Mutating a minibinder against a Bacillota stage 0 sporulation protein A homolog

The target is a stage 0 sporulation protein A homolog from Bacillota, possibly a single domain of it: MSKSILIVDDQKGVRRLLEELFRKEGFSVIAAVDGLEAIKKNIESNPDLILMDMKMPNMNGLEASEQILTNDKEKLIVMMTAYGEMEIVKEALEIGVKKCITKPFDIMELKDMVENLLVS

The starting design is a 91-residue minibinder: SEEERKAQVKETKKKFKEAKKEFDELMAKIRKKLAGKGDKELESKVDIYQEFVAVQARRFAAAEGNVKIMKSLLGYLRYAVEILKSILAAL

Modelled complex:
Amino acid sequence: MSKSILIVDDQKGVRRLLEELFRKEGFSVIAAVDGLEAIKKNIESNPDLILMDMKMPNMNGLEASEQILTNDKEKLIVMMTAYGEMEIVKEALEIGVKKCITKPFDIMELKDMVENLLVS
Amino acid sequence: SEEERKAQVKETKKKFKEAKKEFDELMAKIRKKLAGKGDKELESKVDIYQEFVAVQARRFAAAEGNVKIMKSLLGYLRYAVEILKSILAAL
Repeated sequence: MSKSILIVDDQKGVRRLLEELFRKEGFSVIAAVDGLEAIKKNIESNPDLILMDMKMPNMNGLEASEQILTNDKEKLIVMMTAYGEMEIVKEALEIGVKKCITKPFDIMELKDMVENLLVS
Repeated sequence: SEEERKAQVKETKKKFKEAKKEFDELMAKIRKKLAGKGDKELESKVDIYQEFVAVQARRFAAAEGNVKIMKSLLGYLRYAVEILKSILAAL
């Protein structure tokens, strides 16, 4: 039985790298390129965890996370933020985002964080 | 300390240069094996990693002095090297 992860990032390289990482670890992986697509795919696939980039065109990660959490308070969302976005991190945690990690991130740290969240 | 930071910058630059050389060598081997085969899907995948690494190399040069960012970008490059190794092994 594999857990599923929705990866949301508009940057093709980051998205592909994370897909490869988590597929190699045995996860089922779904991808989205912005917050609007993330909301749609969350409804369609009900992933166990969402990796949500903050800065994206159309709808940003905070906006998308807020809408998702309004409808599913228990959804596990990990937000990927840029350096210097501490106010956004505080707001994300207040709305129910589980964790934030700063880009560029330590890949093994992210992998361990996601795995730990999904086993508890 | 500033001395410790400068030593870490120098070491990280050396490791990045080594990993970038390995990436470029793997890319050349993969491109040679793909030549003439018409595998557009794999060529597209390889193109994405090539552009990804080019971006990270530019970011690495721009981040001189910020050891945490430099080490994270080195990690990105090293993982891209591992992806290319897997691609090459399957060819």

All structures and changes in binding described here are predictions, not measurements.

Trial 1 makes the binder mutations Y49R and Y79R, and computed binding goes down sharply. In the starting design, Y49 on helix 2 rests against target R16, while Y79 on helix 3 covers target L17, L21 and I107. The variant has no reliable placement on the target. Either arginine could be responsible, since one brings positive charge next to R16 and the other brings it onto a hydrophobic patch.

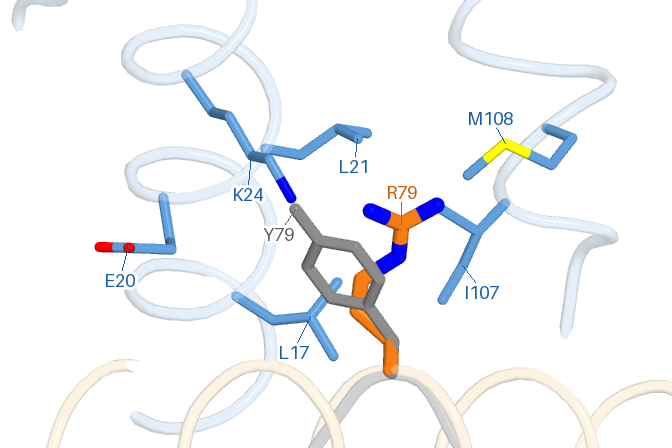
Y79R overlaid on the earlier pose near target L17, L21 and I107, with the old side chain gray, the new one orange and target residues blue. Dashes in these pictures mark polar contacts in a single prediction; the description keeps to bonds found in a majority of the models.

Trial 2 combines R59K with L73K. Computed binding goes down steeply, and the model cannot settle on a bound arrangement. Binder R59 has no lasting contact with the target, but L73 lies against target P104. A proline ring offers a nonpolar surface that suits leucine better than lysine, so L73K is the likelier cause, though an effect of R59K on the fold is possible.

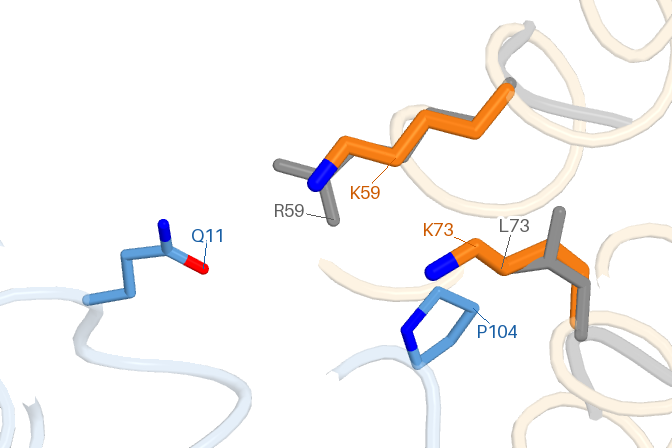
L73K and R59K overlaid on the earlier pose, with target Q11 and P104.

With F52S and I83H in trial 3, computed binding goes far down. Binder F52 spreads over target G13, V14 and L17, and I83 leans on target E20. Glycine has no side chain, which lets a large ring approach the target helix closely. Serine would leave that space empty, which may be why no dependable complex emerges, although the histidine could also contribute.

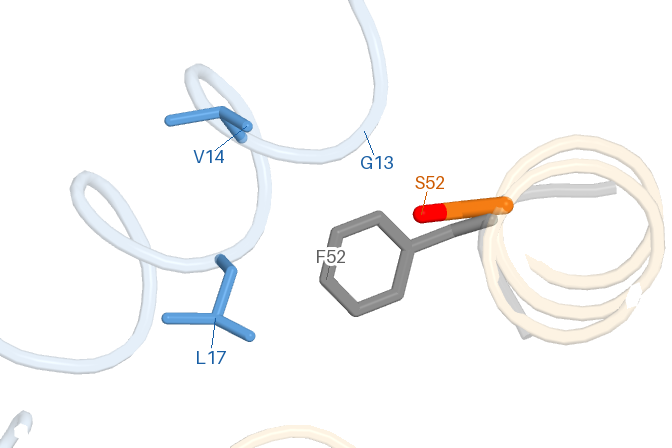
F52S overlaid on the earlier pose beside target G13, V14 and L17.

Trial 4 introduces I48P and Y79E, and computed binding goes down. Binder P48 still touches target K12 and R16, as isoleucine does. Binder E79 keeps target L17 and forms a salt bridge with K24, but loses L21 and I107. The new ion pair apparently does not make up for placing a charge by the hydrophobic patch, for the strain proline can put on helix 2, or for both.

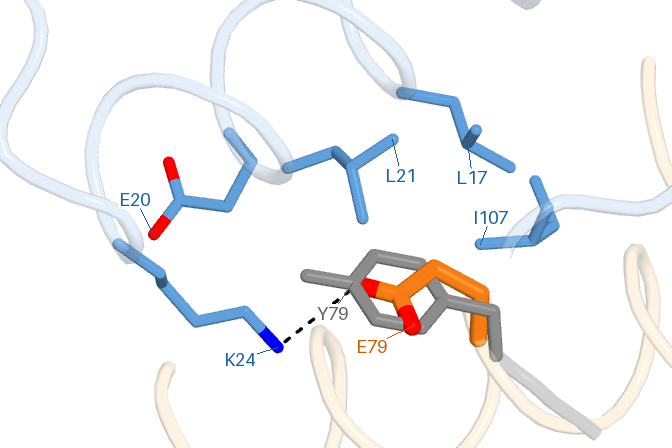
Y79E with target L17, E20, L21, K24 and I107.

In trial 5, F52E and R59Q send computed binding down sharply, leaving the binder's position uncertain. Glutamate replaces the ring that covers target G13, V14 and L17, where a charge would be shielded from water with no obvious partner. That is a plausible cause, but binder R59, which has no regular target contact, changes too.

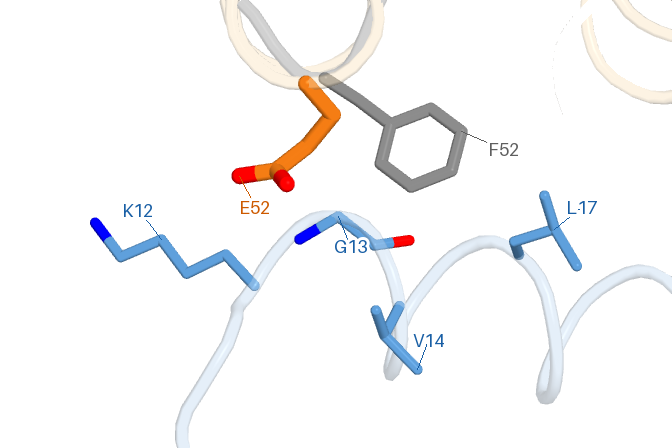
F52E overlaid on the earlier pose near target K12, G13, V14 and L17.

Trial 6 pairs I48L with R59Y. Computed binding goes down by a wide margin, with no trustworthy docking. Leucine is a mild substitute for the isoleucine lying along target K12 and R16, and the old contacts do not explain so large a loss. Every variant that changes binder R59 has fared this way, so it may matter indirectly, but it is never mutated alone.

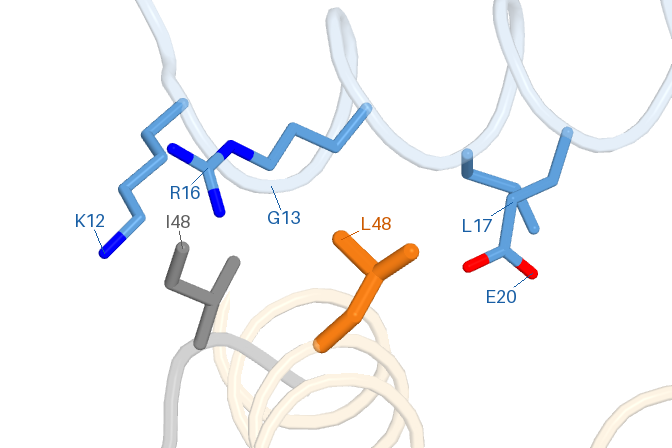
I48L with target K12, G13, R16, L17 and E20.

For Y49E and F52L in trial 7, computed binding goes down heavily. Glutamate at binder position 49 could in principle pair with target R16, but it gives up the ring that lies against that arginine. Leucine at 52 stays hydrophobic but offers less flat surface to target G13, V14 and L17. The variant finds no clear binding mode, suggesting that at least one of these rings is needed.

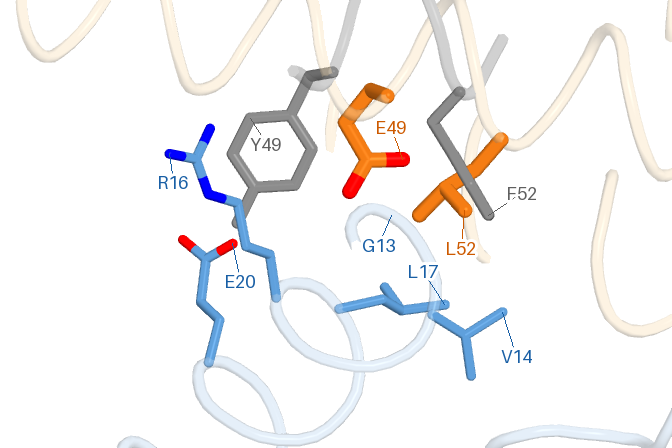
F52L and Y49E with target G13, V14, R16, L17 and E20.

Trial 8 tests I69F and Y76Q, and computed binding again goes down sharply, without a well-defined complex. Both positions are on helix 3, facing a target loop. Binder I69 touches target P104, while Y76 lies against P104, F105 and I107 and hydrogen bonds to the F105 backbone. Glutamine can hydrogen bond but lacks the ring's broad surface, and phenylalanine at 69 may crowd the loop.

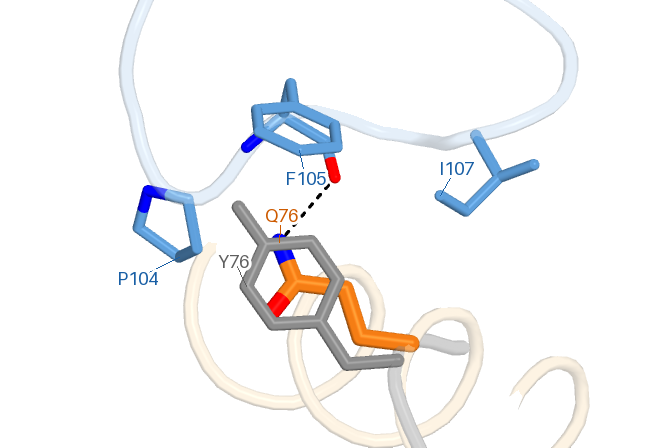
Y76Q beside target P104, F105 and I107.

Trial 9 brings in K45F and I48Q. Computed binding goes a long way down, and the binder cannot be placed with confidence. Phenylalanine cannot keep the salt bridge from binder K45 to target E20. Glutamine puts a longer, more flexible side chain where I48 fits against target K12 and R16. The two effects cannot be separated.

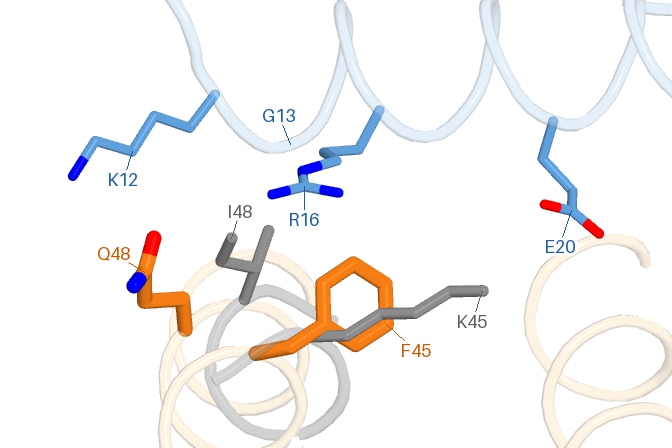
K45F and I48Q overlaid on the earlier pose near target K12, G13, R16 and E20.

S72Y and Y76M make up trial 10, where computed binding goes down steeply. Binder S72 nestles against target P104 and F105 and hydrogen bonds to the P104 backbone. Tyrosine is probably too large for so close an approach, and methionine at 76 cannot reproduce the hydrogen bond to the target F105 backbone. No reliable bound structure results.

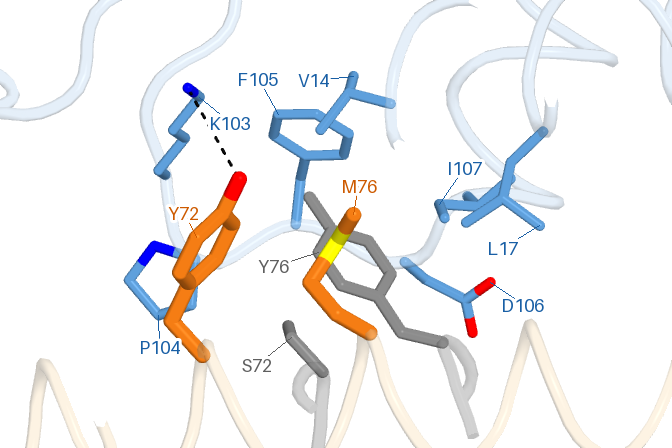
Y76M and S72Y with target V14, L17 and residues K103 through I107.

Trial 11 changes the same positions with S72D and Y76L, and computed binding goes down sharply, with the pose again unresolved. Aspartate is small, but it cannot normally donate a hydrogen bond as serine does, and it brings negative charge toward target D106. Leucine keeps hydrophobic character but lacks tyrosine's reach and hydroxyl. The loop seems to need specific shapes and polar groups at one or both positions.

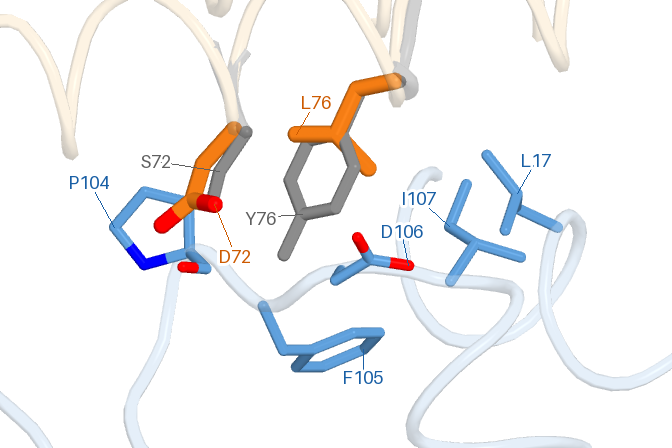
Y76L and S72D overlaid on the earlier pose near target L17, P104, F105, D106 and I107.

Trial 12 combines S44D with Y79V, and computed binding goes up. Binder position 44 makes no persistent target contact as either serine or aspartate. V79 still meets target L17 and I107, though it does not reach L21 in this model. The patch evidently does not require an aromatic ring, and a compact nonpolar side chain may fit it more easily. Neither mutation can take sole credit, and both carry forward in the best design so far.

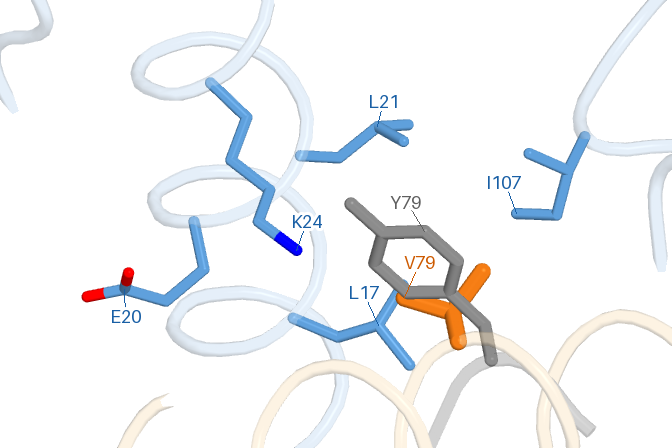
Y79V with target L17, E20, L21, K24 and I107.

Adding M27I and I48T in trial 13 makes computed binding go up further. Binder position 27, on helix 1, has no regular target contact before or after. T48 keeps isoleucine's contacts with target K12 and R16 and adds a hydrogen bond to R16. Binder D44 now forms salt bridges with K12 and R16, along with a backbone hydrogen bond involving R16. Threonine is branched like isoleucine but smaller and polar, and it may let the aspartate approach these basic residues, though M27I could also play a part. Both mutations join the best design so far.

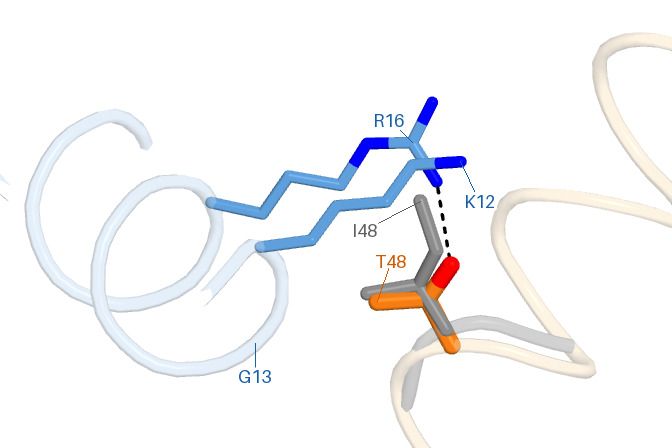
I48T beside target K12, G13 and R16.

Trial 14 applies D44G and E82I to that design. Computed binding goes down sharply, and the model loses its clear placement of the binder. Glycine removes the carboxylate that pairs with target K12 and R16, and it can loosen helix 2. Binder E82 only grazes target K24, so D44G looks the stronger suspect. However, earlier designs dock with serine at 44, so lost salt bridges may not be the whole explanation.

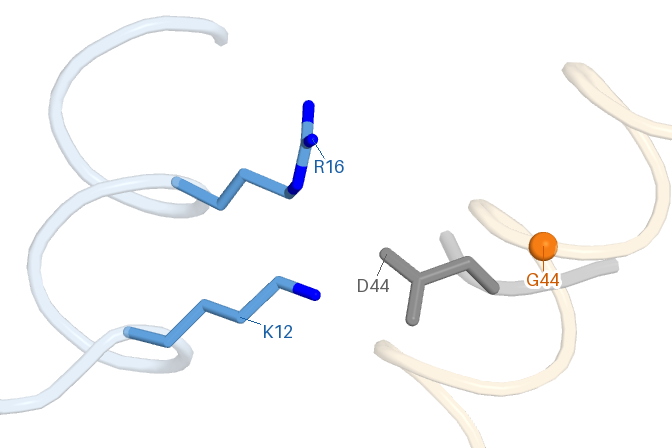
D44G with target K12 and R16.

Under Y76H and V79K in trial 15, computed binding goes far down, with no convincing complex. Histidine is shorter and more polar than the tyrosine that spans target P104, F105 and I107. In the best design so far, V79 touches target L17, L21 and I107, and lysine would put a charge among them. This fits the losses seen with arginine and glutamate at 79, although each comes with another mutation.

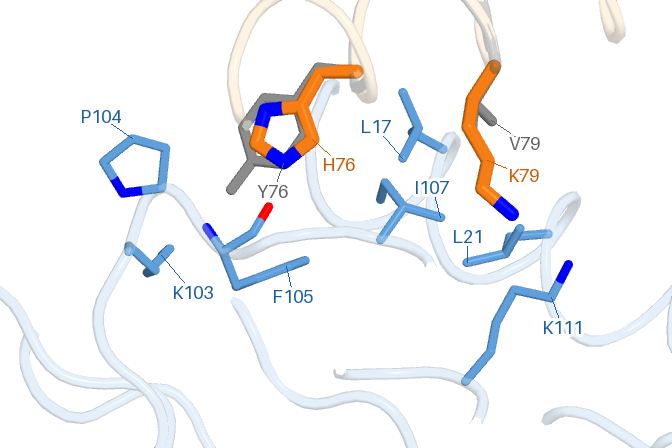
Y76H and V79K overlaid on the earlier pose near target L17, L21, P104, F105 and I107.

Trial 16 makes L73Q and S86G, and computed binding goes down steeply, leaving the docking uncertain. Glutamine, like lysine earlier, puts a polar group where binder L73 meets target P104. Glycine removes the hydroxyl available for binder S86's hydrogen bond to target K24, and may weaken helix 3. Either change could account for the loss.

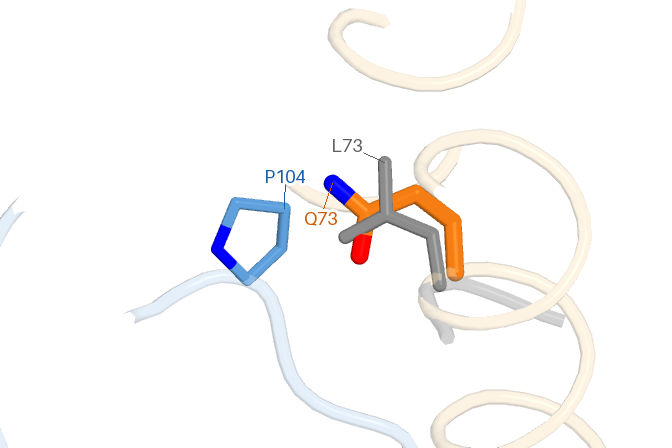
L73Q beside target P104.

The best design overall comes from trial 13. It carries M27I, S44D, I48T and Y79V, has a confidently modelled interface, and is predicted to bind better than the start: SEEERKAQVKETKKKFKEAKKEFDELIAKIRKKLAGKGDKELEDKVDTYQEFVAVQARRFAAAEGNVKIMKSLLGYLRVAVEILKSILAAL

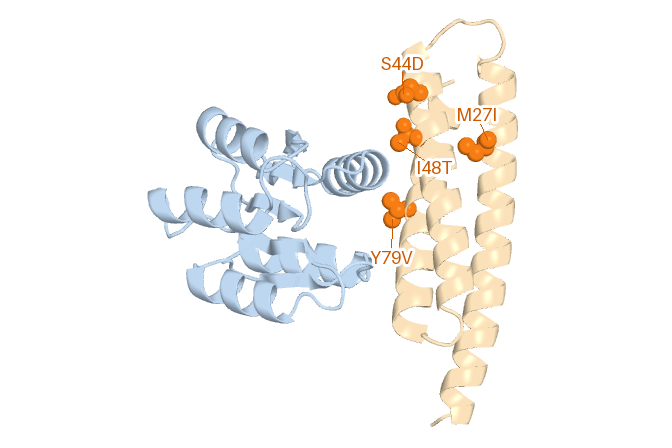
The final complex, with the target pale blue, the binder pale orange and the side chains that differ from the start as orange spheres.

Because all mutations come in pairs, the preferences at single positions are inferences. On binder helix 2, the predictions favor an acidic D44 and a small, polar T48 facing target K12 and R16. They also favor keeping the aromatic Y49 against target R16 and L17, and F52 over target G13, V14 and L17.

On helix 3, the predictions favor a small hydrogen-bonding S72 against the backbone of target P104, F105 and D106, a nonpolar L73 on P104, and Y76 for both its ring and its bond to the F105 backbone. A compact hydrophobic V79 suits target L17, L21 and I107, with I83 against target E20 and S86 bonding to target K24. The changes to avoid, by these predictions, are charges at binder positions 52, 73 and 79, bulk or negative charge at 72, replacement of the rings at 49, 52 and 76, and proline or glycine in the interface helices.